Design review of a nanobody against a YolD-like protein

The target was a YolD-like protein from the Bacillus cereus group.

Target sequence: MYEKQNEVPMPILDEQKLELFNEIVCCAMAENKQVSISYQKQNKVYSEVGYIHYYDMVCNELRFRNQHDNVLYIKINHVTDIKYT

Starting nanobody, numbered sequentially along the chain: QVQLQESGGGLVQAGGSLRLSCAASGRTSPAPIMGWYRQAPGKERELVATITSSGRTEYADSVRGRFTIARDNAKNTVYLQMNSLNPEDTAVYYCNAVRLGEYSYRPERYWGQGTQVTVSS

Computed backbone of the complex, before any changes:
Amino acid sequence: MYEKQNEVPMPILDEQKLELFNEIVCCAMAENKQVSISYQKQNKVYSEVGYIHYYDMVCNELRFRNQHDNVLYIKINHVTDIKYT
Amino acid sequence: QVQLQESGGGLVQAGGSLRLSCAASGRTSPAPIMGWYRQAPGKERELVATITSSGRTEYADSVRGRFTIARDNAKNTVYLQMNSLNPEDTAVYYCNAVRLGEYSYRPERYWGQGTQVTVSS
Repeated sequence: MYEKQNEVPMPILDEQKLELFNEIVCCAMAENKQVSISYQKQNKVYSEVGYIHYYDMVCNELRFRNQHDNVLYIKINHVTDIKYT
Repeated sequence: QVQLQESGGGLVQAGGSLRLSCAASGRTSPAPIMGWYRQAPGKERELVATITSSGRTEYADSVRGRFTIARDNAKNTVYLQMNSLNPEDTAVYYCNAVRLGEYSYRPERYWGQGTQVTVSS
């Protein structure tokens, strides 16, 4: 199996899952709630805990500040899970 | 821009019921979060209930079991069924909606003008 297809075409998420992620992002940002986010990057899955500071709806990209005060830019279509901590 | 219009407030005897409605206009898609807050004289505005566009609900402990929040996404309307009312429920009830701003990329909160609920003993 050739692994180079880990670049995810837009839009792989089904409509229901994408709608749920938008809801969680809106709620977490509006109430400044800490979340756990899991996402795929370069054929690996990462998890981070922190806060969503910004959501770029044109690029579908989250600006995320983790517990170490590092800023991450995460494409929402690469996200596998978001939940409150 | 979202405009919220509340209705259904009034005077009711303790033990009675009221149903509040709030219609949102200005945008066609459902707001991710809608809800009700209330403010009694001399107190801070407090959360009563919220409901997401997917139907997930949260309630303040003081109203759980007595109040039910529901929404109709097609009509962009949220409802609050209030049963077993007591004088401590007397307050101005405000409708709230939250959605991400189209150009701001941040949550924007919208409030209605409020509707008075008065529960007499």

All structures and effects on binding described here were computed from models, and none was measured.

The first variant combined I33V in the nanobody's CDR1, T52R in CDR2 and Y105F in CDR3, and was predicted to weaken binding relative to the starting design, which remained the reference. The swaps shortened a hydrophobic side chain, added a long cation and removed a ring hydroxyl. Neither design could be placed reliably on the target, so contacts could not explain the loss.

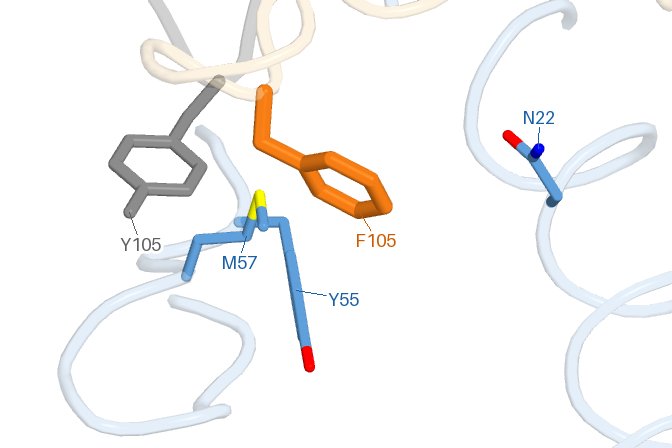
Y105F near target Asn22, Tyr55 and Met57, with the old binder laid onto the new pose, the old side chain in gray, the new one in orange and target residues in blue. Dashes in these pictures mark polar contacts in a single prediction; the text follows the consensus of the predictions, so the two can differ.

Pairing T52R with E102G in CDR3 was predicted to destabilize the complex. The binder became more positive and its loop presumably more flexible, but its position on the target stayed uncertain. Although both variants so far shared Arg52, neither isolated its effect.

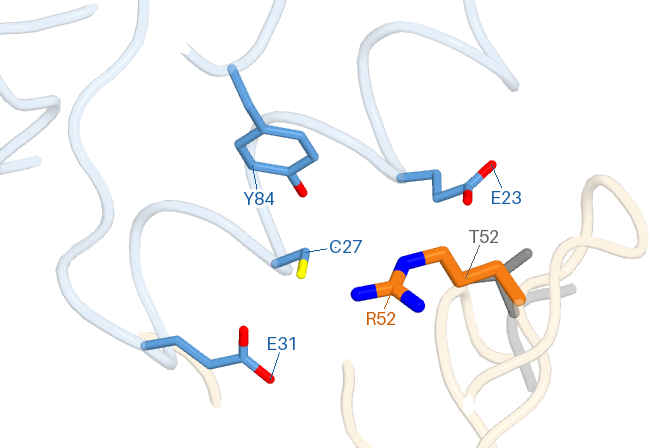
T52R with target Glu23, Cys27, Glu31 and Tyr84.

S54T, a single swap in CDR2, was predicted to weaken binding. Threonine kept the hydroxyl and added a methyl group beside it, but there was no dependable model of the interface to show why that mattered. Ser54 stayed.

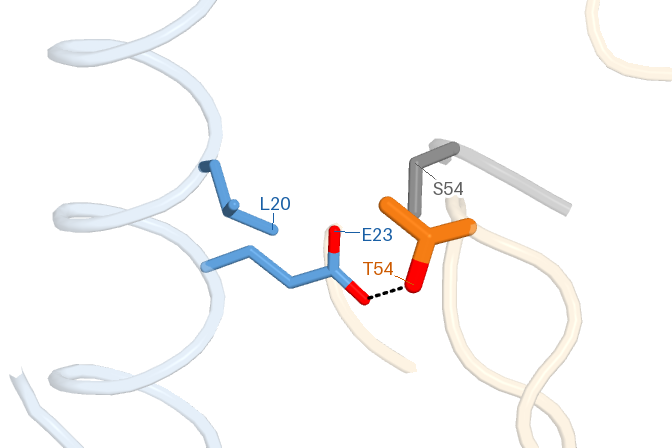
S54T beside target Leu20 and Glu23.

With P107G in CDR3, the prediction was a less stable complex. Trading a rigid proline for glycine may have made the loop costlier to order, an inference from chemistry alone because the binding geometry was unresolved. Pro107 was kept.

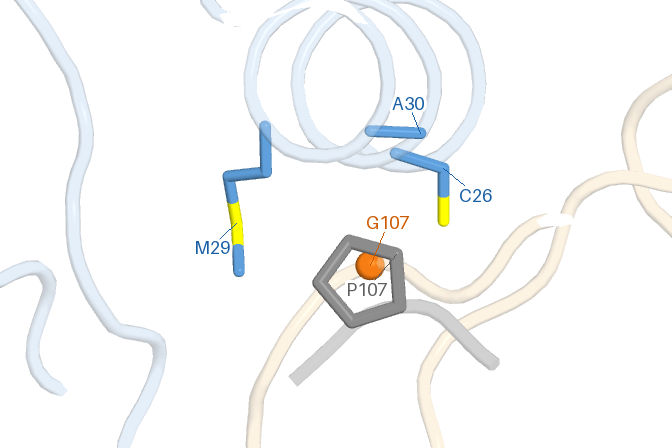
P107G with target Cys26, Met29 and Ala30.

V98F, at the base of CDR3, was predicted to weaken binding. A compact branched side chain became a bulky ring, but no trustworthy contacts were available for either. The starting design remained the reference.

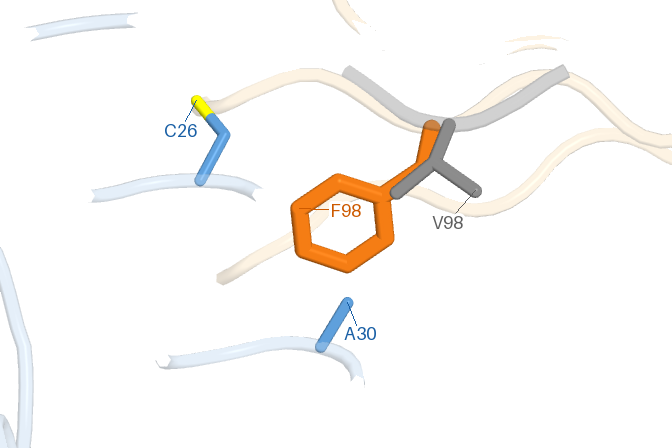
V98F near target Cys26 and Ala30.

At the other end of CDR3, R109Y was predicted to stabilize the complex. The nanobody now took up a well-defined position, with its Tyr109 hydrogen bonded to the backbone of Ala30 in a target helix. That bond may have helped, as may the replacement of a flexible cation with a neutral ring. This variant became the reference.

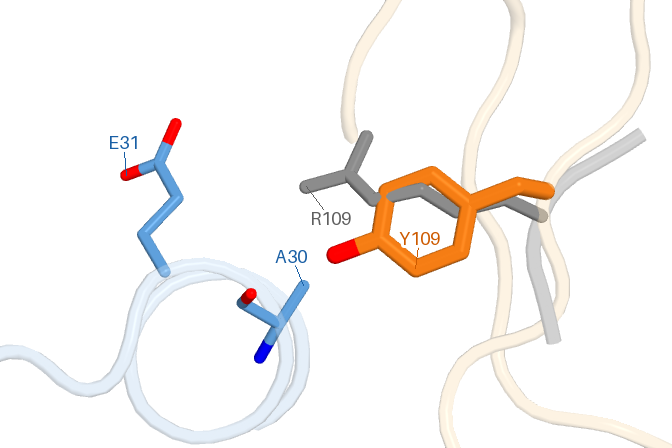
R109Y with target Ala30 and Glu31.

The CDR3 swaps L100M and R106H together were predicted to strengthen binding. Leu100 had rested against target Cys26, whereas Met100 also reached Met29, Tyr55 and Met57, a sulfur-rich and aromatic patch that plausibly suited a flexible nonpolar chain. Arg106 had only grazed target Met29 and His53, while His106 lay against Tyr54.

The neighboring contacts changed too. Binder Tyr103 met target Val58, and binder Tyr105 left Met57 to lie against Tyr54 and form a backbone-to-backbone hydrogen bond with Tyr55. The loop seemed to fit the target strand better, though neither swap could be credited alone. Both were carried forward.

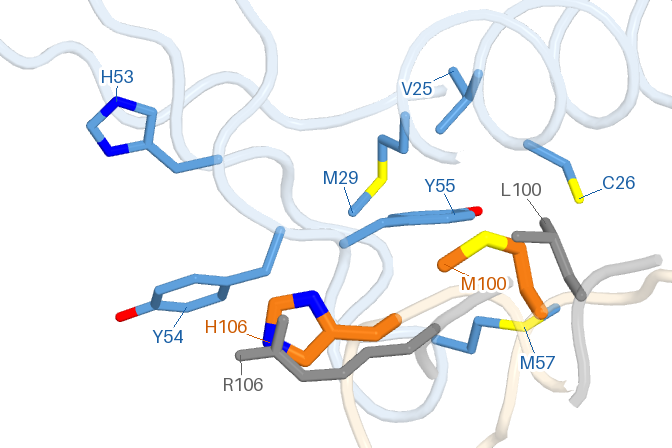
L100M and R106H with target Val25, Cys26, Met29, His53, Tyr54, Tyr55 and Met57.

S53G in CDR2 left predicted binding essentially unchanged. Ser53 had hydrogen bonded to target Glu23, and glycine bonded to the same residue through its backbone. The serine hydroxyl therefore appeared dispensable as long as the main chain could serve, but the reference kept Ser53.

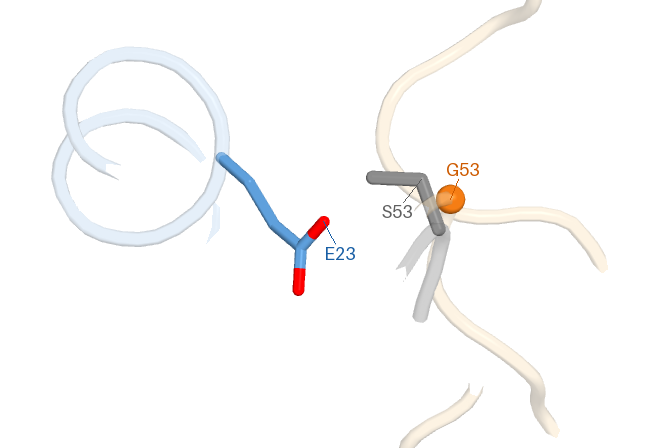
S53G beside target Glu23.

Y105R in CDR3 was predicted to stabilize the complex. Arginine preserved the tyrosine's contacts with target Tyr54 and Asp56 and its backbone hydrogen bond with Tyr55, while adding packing against Tyr55 and a salt bridge to Asp56. Its long aliphatic stem probably stood in for the ring while its charged tip complemented the acid. The variant became the reference.

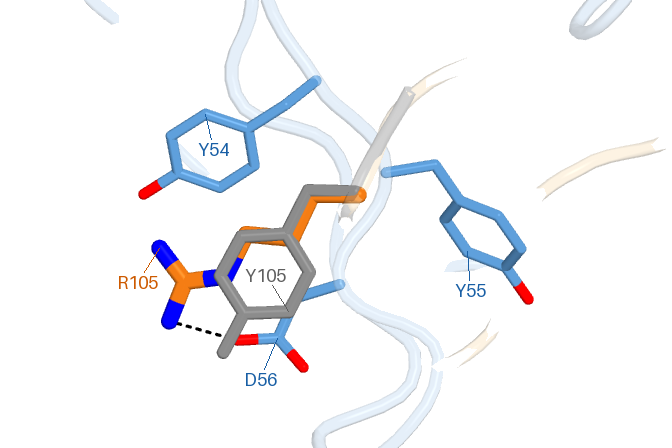
Y105R with target Tyr54, Tyr55 and Asp56.

Combining I33Y in CDR1 with S53N in CDR2 was predicted to weaken binding sharply. In the reference, Ile33 sat against target Cys27 and Ser53 bonded to Glu23, but the variant had no reliable binding geometry. The larger side chains may have crowded the target helix, although their effects could not be separated. Neither was kept.

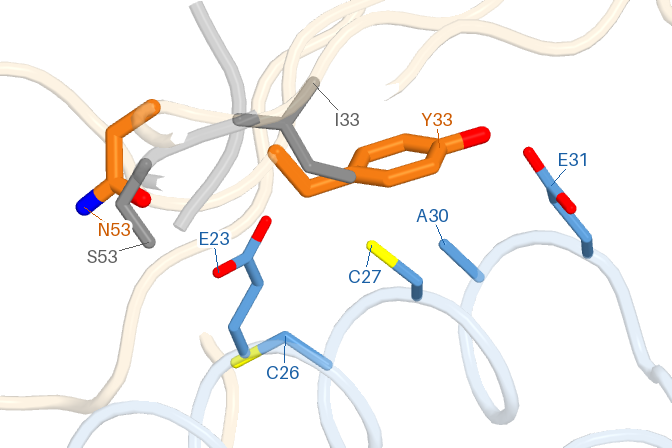
I33Y and S53N with target Glu23, Cys26, Cys27, Ala30 and Glu31.

S53K in CDR2 with R105W in CDR3 was predicted to destabilize the complex greatly. Lys53 traded the hydrogen bond to target Glu23 for packing and a salt bridge with Glu19. Trp105 lay against target Tyr55 and Met57, giving up the Tyr54 contact, the Asp56 salt bridge and the backbone bond with Tyr55, and binder Tyr103 lost touch with Val58. The new ion pair apparently could not make up for these losses, and the reference stood.

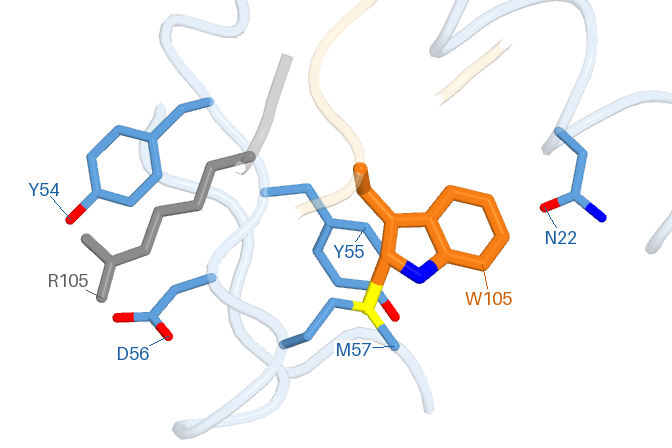
R105W with target Asn22, Tyr54, Tyr55, Asp56 and Met57.

A variant carrying I33M in CDR1 and R99L and E102R in CDR3 was predicted to strengthen binding. Met33 kept the contact with target Cys27 and extended to Glu31. Before and after the swaps, position 99 only brushed target Cys26, and position 102 only brushed Met57 and Val58. In CDR2, Thr52 settled against target Cys27 and Arg56 against Tyr84, though Arg56 also came close to the like-charged Lys33.

Closer packing along the helix was one plausible cause, and removing a negative charge from a binder facing an acidic target was another. All three swaps entered the reference with their individual shares unknown.

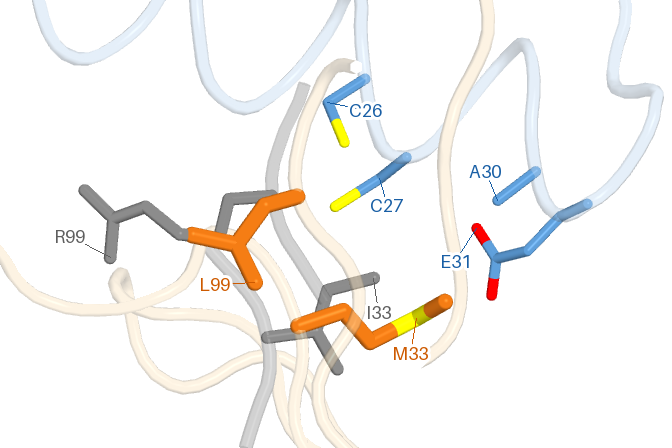
I33M and R99L with target Cys26, Cys27, Ala30 and Glu31.

The CDR2 pair T50D and T52D was predicted to weaken binding severely. Thr50 had been at the fringe of target Glu31 and Thr52 against Cys27, but with the aspartates the nanobody could no longer be placed with confidence. Repulsion from a helix bearing Glu23 and Glu31 was a likely contributor. Both threonines were retained.

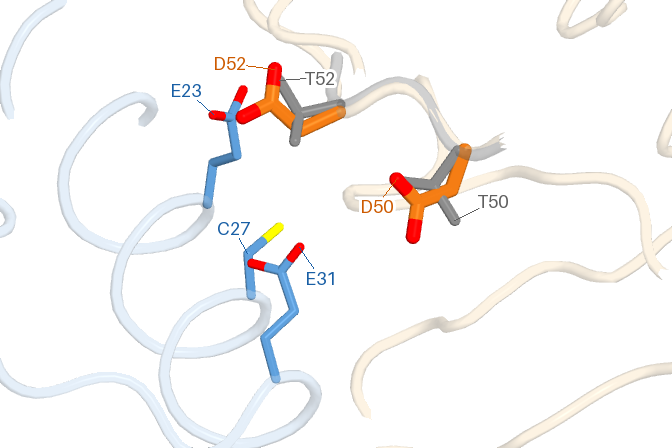
T50D and T52D near target Glu23, Cys27 and Glu31, with the variant laid onto the earlier design's pose.

For T50R with R56K, also in CDR2, the prediction was a destabilized complex. Arg50 gained a salt bridge to target Glu31, but Lys56 made no lasting contact, whereas Arg56 had paired with Glu31 and both hydrogen bonded to and rested on Tyr84. Binder Tyr109 regained its bond to the Ala30 backbone, which had lapsed in the reference. However, the binder lost the packing of Met33 on Glu31 and of Thr52 on Cys27, along with the salt bridge from its Glu58 to target Lys33. Moving the arginine seemed to cost more than it returned, and neither swap was adopted.

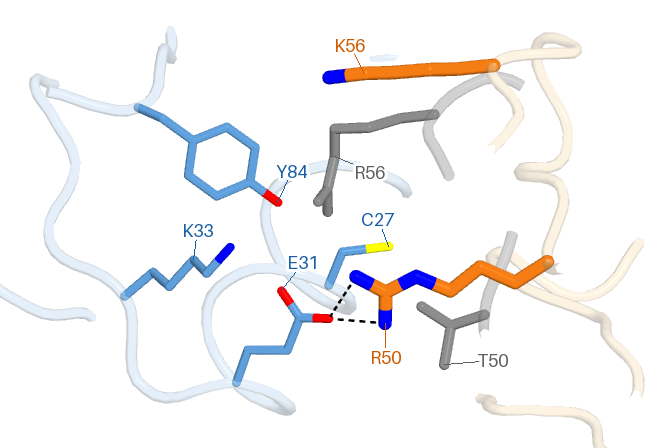
R56K and T50R with target Cys27, Glu31, Lys33 and Tyr84.

R102Q in CDR3 was predicted to weaken binding. Both side chains made only glancing contact with target Met57 and Val58, so the local contacts did not explain the result. Farther along the loop, binder His106 lost the packing on Met29 and the hydrogen bond to the His53 backbone that it had by then acquired. Arg102 may have acted through loop shape or overall charge, and it was kept.

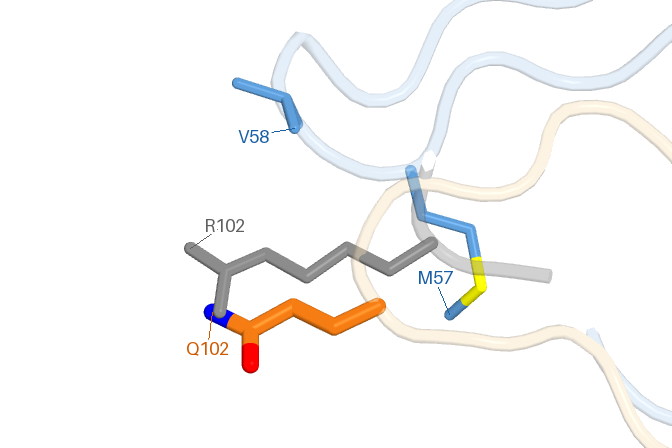
R102Q near target Met57 and Val58.

T52H in CDR2, joined by R102P and H106R in CDR3, was predicted to destabilize the complex greatly. The reference had Thr52 against target Cys27 and His106 engaging Met29 and His53, whereas the variant found no dependable placement. Extra bulk at 52, a constrained backbone at 102 or the loss of the ring at 106 could each have contributed. None was carried forward.

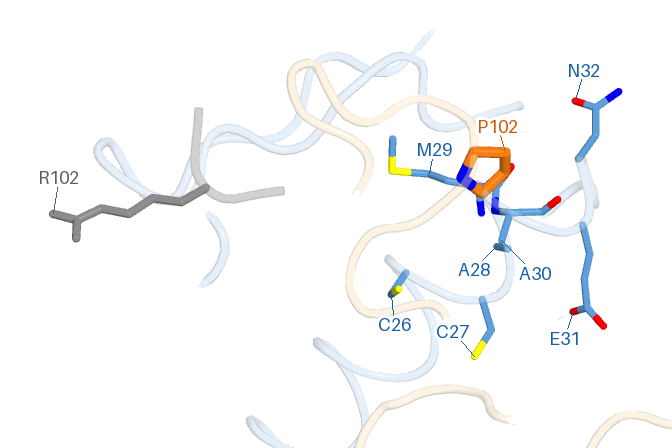
R102P with target Cys26, Cys27, Ala28, Met29, Ala30, Glu31 and Asn32, with the variant laid onto the earlier design's pose.

The best design overall carried I33M, R99L, L100M, E102R, Y105R, R106H and R109Y. Together these swaps were predicted to strengthen binding greatly over the start, and the interface was modelled with confidence.

Final sequence: QVQLQESGGGLVQAGGSLRLSCAASGRTSPAPMMGWYRQAPGKERELVATITSSGRTEYADSVRGRFTIARDNAKNTVYLQMNSLNPEDTAVYYCNAVLMGRYSRHPEYYWGQGTQVTVSS

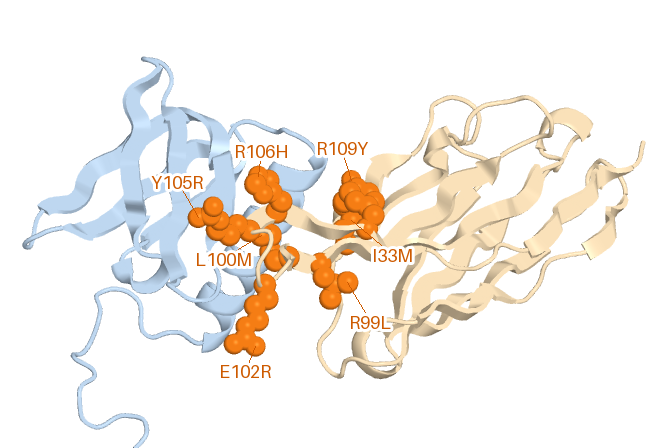
The whole final complex, with the target in pale blue, the binder in pale orange and side chains that differ from the start as orange spheres.

The predictions favored a binder that covered both the target helix from Glu23 to Glu31 and the strand from His53 to Asp56. The nonpolar center suited flexible or compact side chains, with binder Met100 against Cys26, Met29, Tyr55 and Met57, and binder Met33 and Thr52 against Cys27. The nanobody's Pro32 and Pro107 added packing along the helix. At the strand, the preferred residues were arginine at 105, lying along Tyr54 to Asp56 with a backbone bond to Tyr55, and histidine at 106. The Arg105 salt bridge and the Tyr109 hydrogen bond each accompanied a predicted gain but were absent from the final model, so neither appeared essential.

The charged rim favored hydrogen bonding from binder Ser53 and Ser54 to Glu23, with glycine tolerated at 53. It also favored arginine at 56 for target Glu31 and Tyr84, and glutamate at 58 for Lys33. Arginine was preferred to glutamine at 102 despite little direct contact. The predictions argued against acidic residues at both 50 and 52, and against shifting the arginine from 56 to 50. Tyrosine at 33, larger residues at 52 or 53, tryptophan at 105 and proline at 102 also looked risky, though each was seen only alongside other swaps.